A binder for this site on the viral FLICE protein of human herpesvirus 8 had to cover a greasy patch of leucines and phenylalanines while also satisfying the arginines, histidines and exposed backbone around it.

Target sequence: MATYEVLCEVARKLGTDDREVVLFLLNVFIPQPTLAQLIGALRALKEEGRLTFPLLAECLFRAGRRDLLRDLLHLDPRFLERHLAGTMSYFSPYQLTVLHVDGELCARDIRSLIFLSKDTIGSRSTPQTFLHWVYCMENLDLLGPTDVDALMSMLRSLSRVDLQRQVQTLMGLHLSGPSHSQHYRHTP

The starting design, a helical minibinder of 68 residues: MSKKYTKEEKKEILDEALKNFEELLEALKKRQPVTPREEADLLKEQIRGRFKEDPELAEDLIDLARNR

Modelled complex:
Amino acid sequence: MATYEVLCEVARKLGTDDREVVLFLLNVFIPQPTLAQLIGALRALKEEGRLTFPLLAECLFRAGRRDLLRDLLHLDPRFLERHLAGTMSYFSPYQLTVLHVDGELCARDIRSLIFLSKDTIGSRSTPQTFLHWVYCMENLDLLGPTDVDALMSMLRSLSRVDLQRQVQTLMGLHLSGPSHSQHYRHTP
Amino acid sequence: MSKKYTKEEKKEILDEALKNFEELLEALKKRQPVTPREEADLLKEQIRGRFKEDPELAEDLIDLARNR
Repeated sequence: MATYEVLCEVARKLGTDDREVVLFLLNVFIPQPTLAQLIGALRALKEEGRLTFPLLAECLFRAGRRDLLRDLLHLDPRFLERHLAGTMSYFSPYQLTVLHVDGELCARDIRSLIFLSKDTIGSRSTPQTFLHWVYCMENLDLLGPTDVDALMSMLRSLSRVDLQRQVQTLMGLHLSGPSHSQHYRHTP
Repeated sequence: MSKKYTKEEKKEILDEALKNFEELLEALKKRQPVTPREEADLLKEQIRGRFKEDPELAEDLIDLARNR
């Protein structure tokens, strides 16, 4: 059971980018959250019974914070690698796909995304990170678990067709046009 | 100068060290089968990681855990 004291220590040890990842995965996203906002969100989820220990453990694993699993939760990350992160994830394919893209975008991609997003989201609340853009698009009902076309279109606009194809694979979407890079591979 | 623990002290140390691991393991077992071999291996890894600075204690705790 994660105590309030452990949650505060986890929150203090998360980097700024880690904060957005954690709140995105827990469906309580806040753009560029302060430490106080992060702690408040985690505490509220715990008080509501929505932050179970297994969920927190996988959340830290997915944020890349194996060190916090070992040092603060006293868990061997190999347990999660084998048993929770595979087919038994607490997070949806959509959440994991978005997080994968977030980890693969570079600074140049983010600058282009910010510039391009002004046409859809407007200049008053221009997103500053990829997850912030996802949050804005979700609030506009332009992106979600059942329709990732806007994500794929943005990746194409960033010249990241490699990531567009990965989204299709990770979401289990079929190609509708001419044959693309993934042929069925014949193994003897 | 090695510190010795009584059996009761070792039980208390073991229970505290495994609190988080046991909660996670019980959640996993509700969702998929975990073989006795897998469970034993995960337990050993958890204890050895937690007590890496005192390997003799870690092995005593593993032995204690196998017998509960």

All structures and binding changes here were computed, and none was checked by experiment.

At the start, the binder's first helix lay across target F53, P54, L75 and F79, while its second reached target H74, D76, R82 and H83. Every substitution was made in the binder, on the best version so far, which I call the working design.

## Design 1: E23Q and E38A

Binder E23 hydrogen-bonded to the backbone of target M1 and rested against target F53, while binder E38 had no steady contact. When binding was assessed, the variant was predicted to bind more strongly than the start, and both substitutions were kept.

Q23 retained the same contacts and A38 made none, but binder R50 now engaged target R70. Shedding negative charge may have helped, though neither substitution was tested alone.

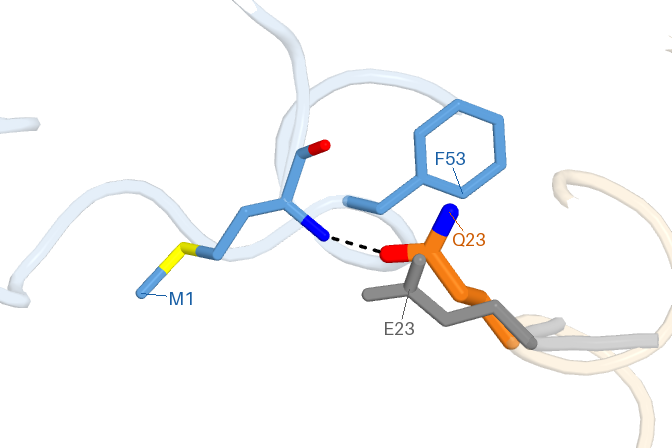
E23Q beside target M1 and F53, with the old side chain gray, the new one orange and target residues blue. Dashes in these pictures mark polar contacts in a single prediction; the discussion ignores those that don't recur across predictions.

## Design 2: R31M

Binder R31, at the end of the first helix, leaned on target M88. The way I saw it, R31M was a large predicted loss for binding. The variant could not be placed reliably on the target. Methionine offers similar reach, so I suspect arginine's charged, hydrogen-bonding tip mattered.

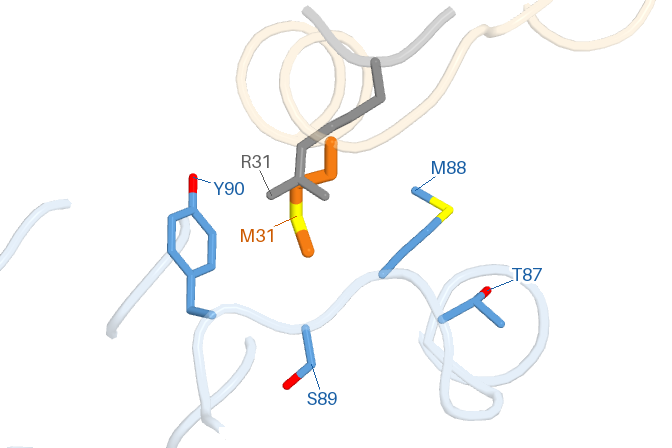
R31M near target T87, M88, S89 and Y90.

## Design 3: L28R

Binder L28, a turn earlier, touched target L84 and M88. By the model's reckoning, the L28R variant was a much weaker binder than the working design. No dependable complex emerged, plausibly because a charge was costly among these nonpolar neighbours.

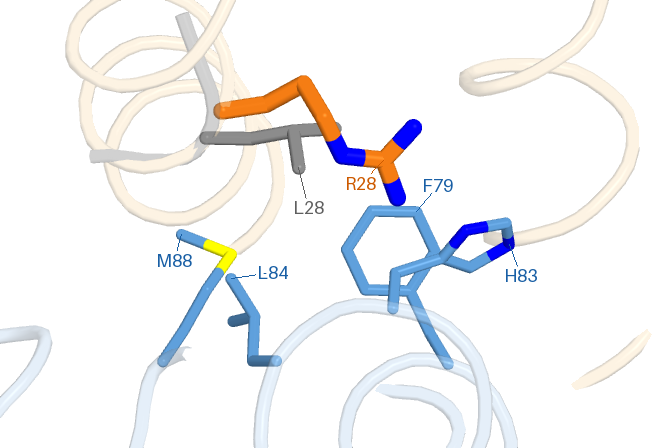
L28R overlaid on the earlier design's pose, with target F79, H83, L84 and M88.

## Design 4: Q23K

Binder Q23 bonded to the backbone of target M1 and lay against target F53. The variant was predicted to bind far less strongly than the working design, and its position on the target was uncertain. Glutamate and glutamine can both accept a hydrogen bond, which lysine's side chain cannot, and a positive charge may also have been unwelcome near the target's amino terminus.

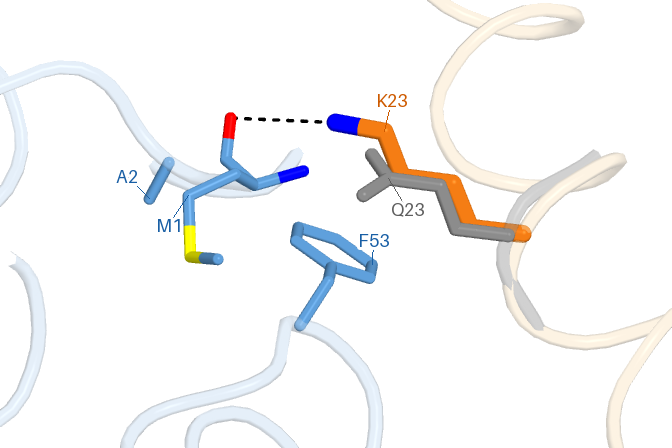
Q23K near target M1, A2 and F53.

## Design 5: E16M and L42N

Binder E16 in the first helix touched target H74, and binder L42 in the second covered target F79 and H83. I read the pair as a heavy loss for predicted binding. There was no trustworthy structure to inspect. Putting a small polar amide against those rings seemed the likelier culprit, but the two effects could not be separated.

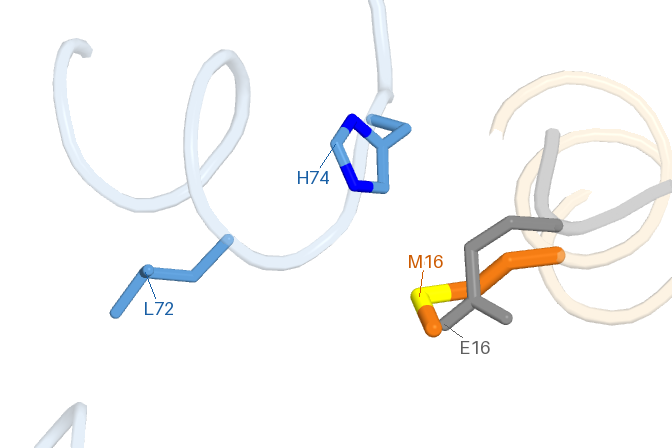
E16M near target L72 and H74.

## Design 6: L24M

Binder L24 sat in the middle of the hydrophobic patch, among target F53, P54, L75, F79 and L84. The model rated L24M a weaker binder than the working design and left its placement unresolved. Since methionine is also nonpolar, leucine's particular shape probably counted.

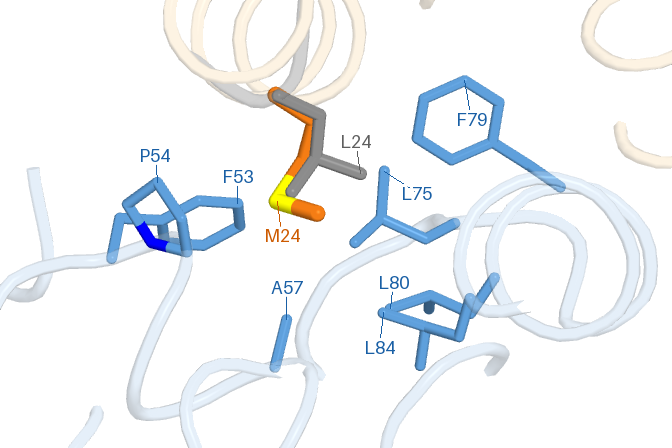
L24M among target F53, P54, L75, F79 and L84.

## Design 7: R50Q

Binder R50, late in the second helix, bonded to the backbone of target R70 and lay along target R70, H74, L75 and D76. In the computed comparison, the variant bound less strongly than the working design.

Q50 only grazed target H74. Binder E16 also lost that histidine, and binder L28 lost target M88. Glutamine was probably too short to span the surface that arginine had covered.

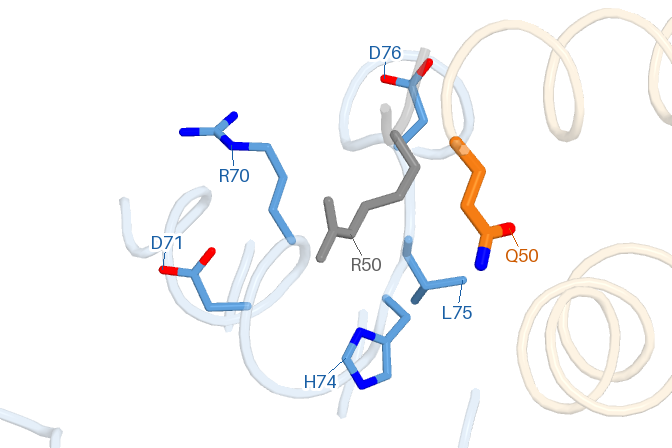
R50Q with target R70, D71, H74, L75 and D76.

## Design 8: Q46N

Binder Q46, in the second helix, hydrogen-bonded to the backbone of target H74 and D76 and touched target L75. As I saw it, Q46N was a predicted gain, and it joined the working design.

N46 kept those contacts and added target F79, which binder E45 now touched too. The shorter amide may have let the helix settle closer while still satisfying the target's backbone.

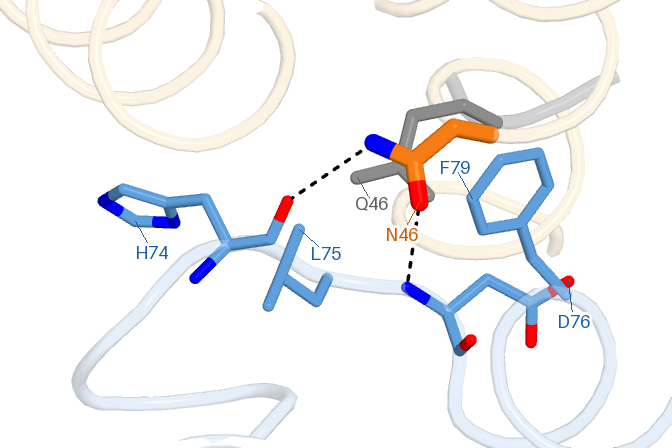
Q46N with target H74, L75, D76 and F79.

## Design 9: L24I and E45R

Binder L24 nestled among target F53, P54, L75, F79 and L80. Binder E45 formed a salt bridge with target R82, bonded to target H83 and touched target F79. By the model's estimate, this variant was a far weaker binder than the working design.

No convincing binding mode was found. Reversing the charge opposite target R82 would be expected to cause repulsion, and isoleucine's branch near the backbone could have spoiled the packing. Either or both might have been responsible.

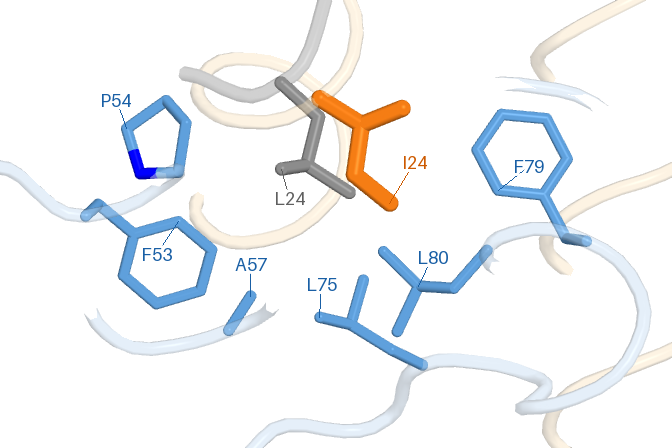
L24I overlaid on the earlier design's pose, with target F53, P54, L75, F79 and L80.

## Design 10: E16Y and R50F

Binder E16 and R50 both touched target H74, with R50 also hydrogen-bonding to it and to target R70. Predicted binding was much weaker than for the working design, and the new contacts could not be established. Phenylalanine cannot replace arginine's side-chain hydrogen bonds, and two new rings may have crowded the histidine, though the blame could not be divided.

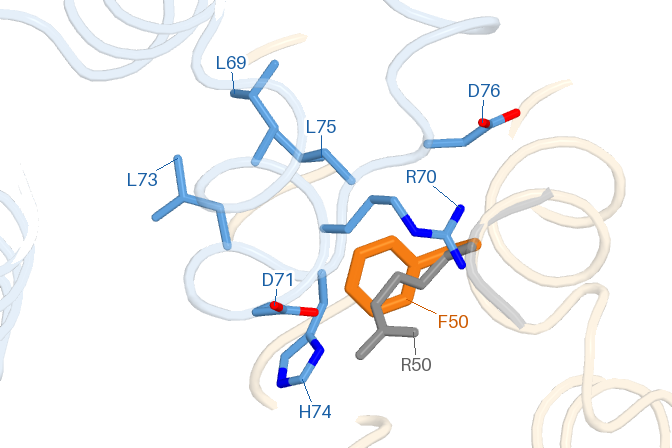
R50F overlaid on the earlier design's pose, with target R70, D71, H74 and D76.

## Design 11: E16Q and K52D

Binder E16 rested on target H74, while binder K52, in the loop after the second helix, sat near the like charge of target R78. To my eye, the pair was a gain for modelled binding, and both were carried forward.

Q16 kept its contact, and D52 formed salt bridges with target R70 and R78. Binder R31 also gained target L84, and binder E45 settled against target H83. Turning repulsion into attraction was the natural explanation, although K52D was never tested alone.

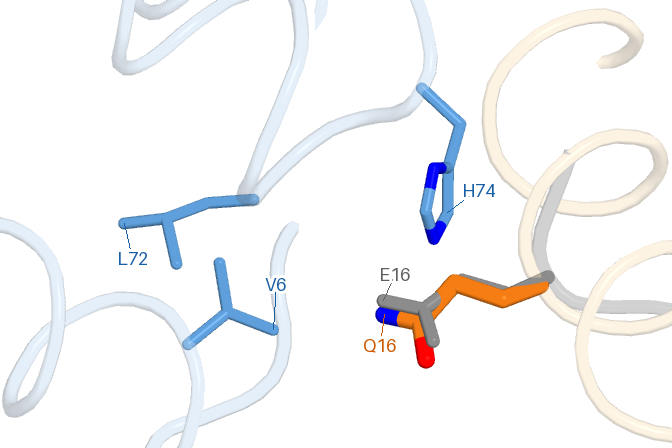
E16Q near target V6, L72 and H74.

## Design 12: A27E and A65L

Binder A27 in the first helix touched target P54, whereas binder A65 in the third had no lasting contact. The model judged the variant a weaker binder than the working design.

E27 kept target P54 and added packing and a hydrogen bond with target Y90. L65 stayed out of the interface, and binder E45 lost its packing against target H83. These mixed changes did not clearly explain the result.

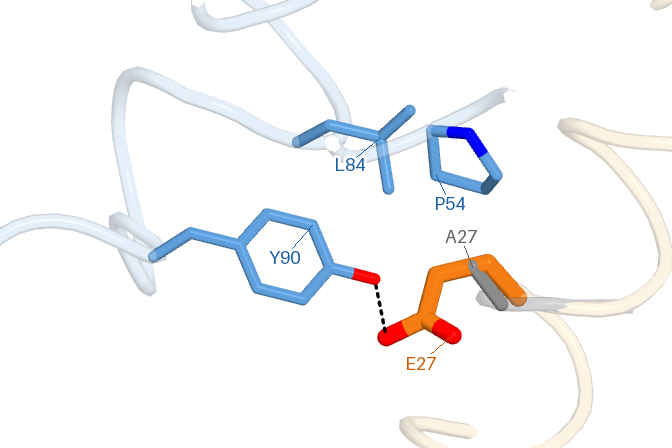
A27E with target P54, L84 and Y90.

## Design 13: N46D and R50K

Binder N46 bonded to the backbone of target H74 and D76, and binder R50 to target R70 and H74. The variant was computed to bind far less strongly than the working design, with no well-defined complex.

Both substitutions looked conservative, but aspartate lacks asparagine's hydrogen-bond donor, and lysine lacks arginine's broad, flat tip. Either could have disrupted the bonding to the target's backbone.

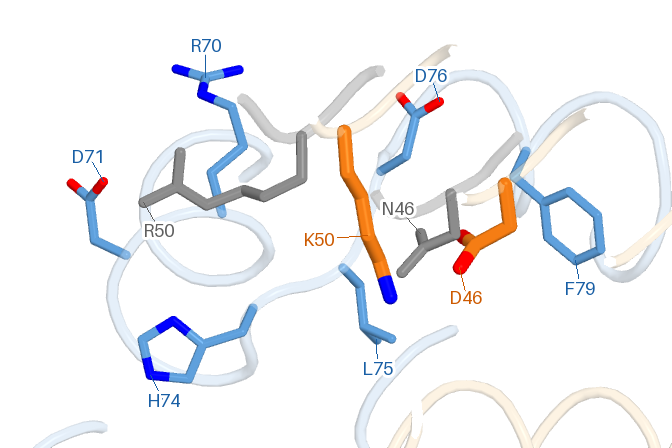
R50K and N46D with target R70, D71, H74, L75, D76 and F79.

## Design 14: K11E and A27E

Binder K11, early in the first helix, made no steady contact, and binder A27 touched target P54. I counted this pair as a predicted gain, and it became the working design.

E27 again touched target P54 and bonded to target Y90, while binder F51 gained target H74. E11 found no steady partner. Since design 12 had put A27E on the same background, the different outcomes pointed to the accompanying substitutions. K11E may have helped through overall charge or helix stability, or A65L may have hurt, but the contacts did not say which.

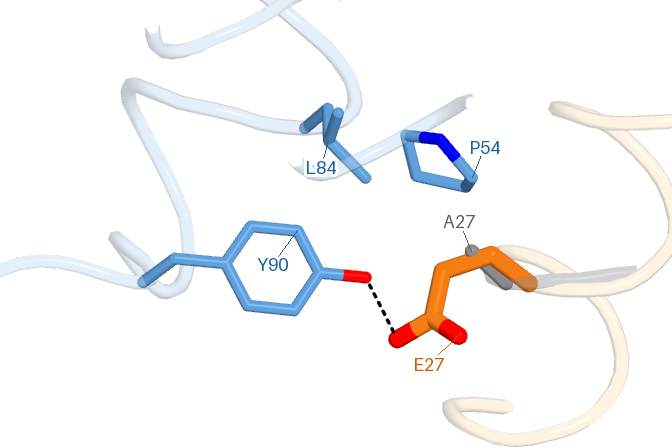
A27E beside target P54, L84 and Y90.

## Design 15: L24Q

Binder L24 was still surrounded by target F53, P54, L75, F79 and L80. By the model's reckoning, L24Q made a much weaker binder than the working design. No reliable arrangement was found, probably because burying an amide there cost hydrogen bonds to water with little to replace them.

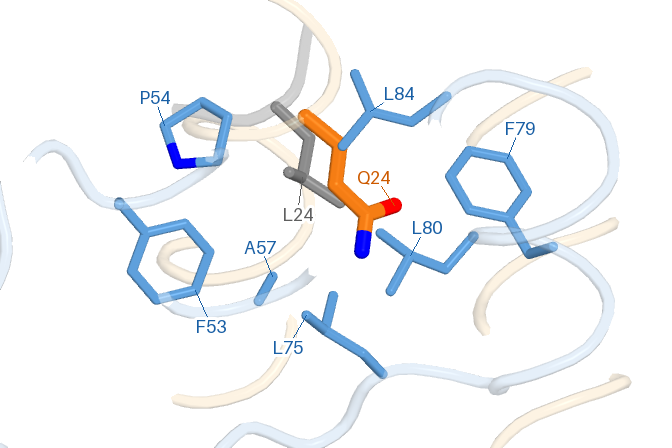
L24Q overlaid on the earlier design's pose, with target F53, P54, L75, F79 and L80.

## Design 16: N20F

Binder N20, in the first helix, touched target F53 and L73 and bonded to the latter's backbone. The variant was predicted to bind less strongly than the working design.

F20 kept both neighbours and reached target V6, but the hydrogen bond disappeared. Binder Q16 lost target H74, and binder L24 traded target F53 for L84. The ring seemed to have bought its extra contact by disturbing the surrounding fit.

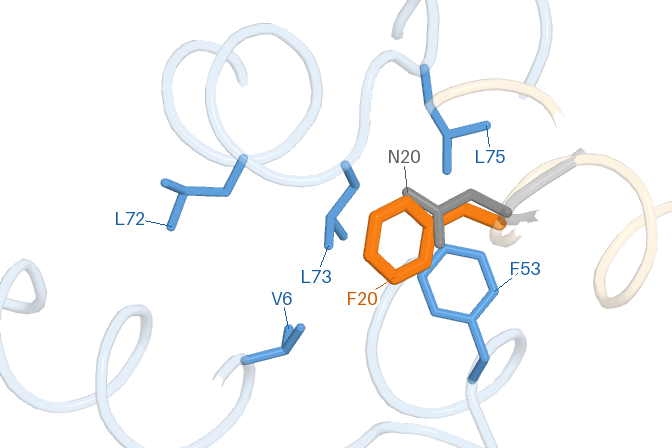
N20F with target V6, F53, L72, L73 and L75.

## What the predictions favored

Design 14 was the best overall and was predicted to bind far better than the start. It carried K11E, E16Q, E23Q, A27E, E38A, Q46N and K52D.

Its sequence: MSKKYTKEEKEEILDQALKNFEQLLEELKKRQPVTPRAEADLLKENIRGRFDEDPELAEDLIDLARNR

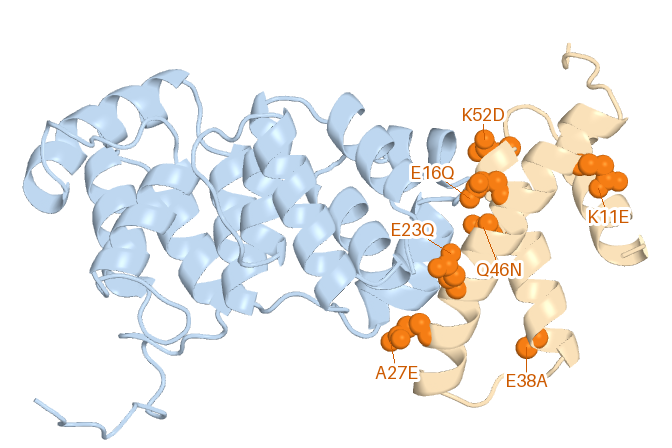
The final complex, with the target pale blue, the binder pale orange and side chains that differ from the start as orange spheres.

The predictions favored a nonpolar centre, with binder L24 in the patch around target F53, L75 and F79, flanked by binder L28 and L42. Around it they favored side chains able to bond to the target's backbone: asparagine at binder positions 20 and 46, glutamine at 23, and arginine at 31 and 50. At the rim, the best design set binder E45 against target R82, binder D52 against target R70 and R78, and binder E27 against target Y90, although those positions were only ever changed in pairs.

The predictions argued against polar or charged replacements for the central leucines, lysine at binder position 23, and trading a backbone hydrogen bond for hydrophobic bulk. Even methionine at binder position 24 lowered predicted binding, so this target appeared to want a matching shape as well as matching chemistry.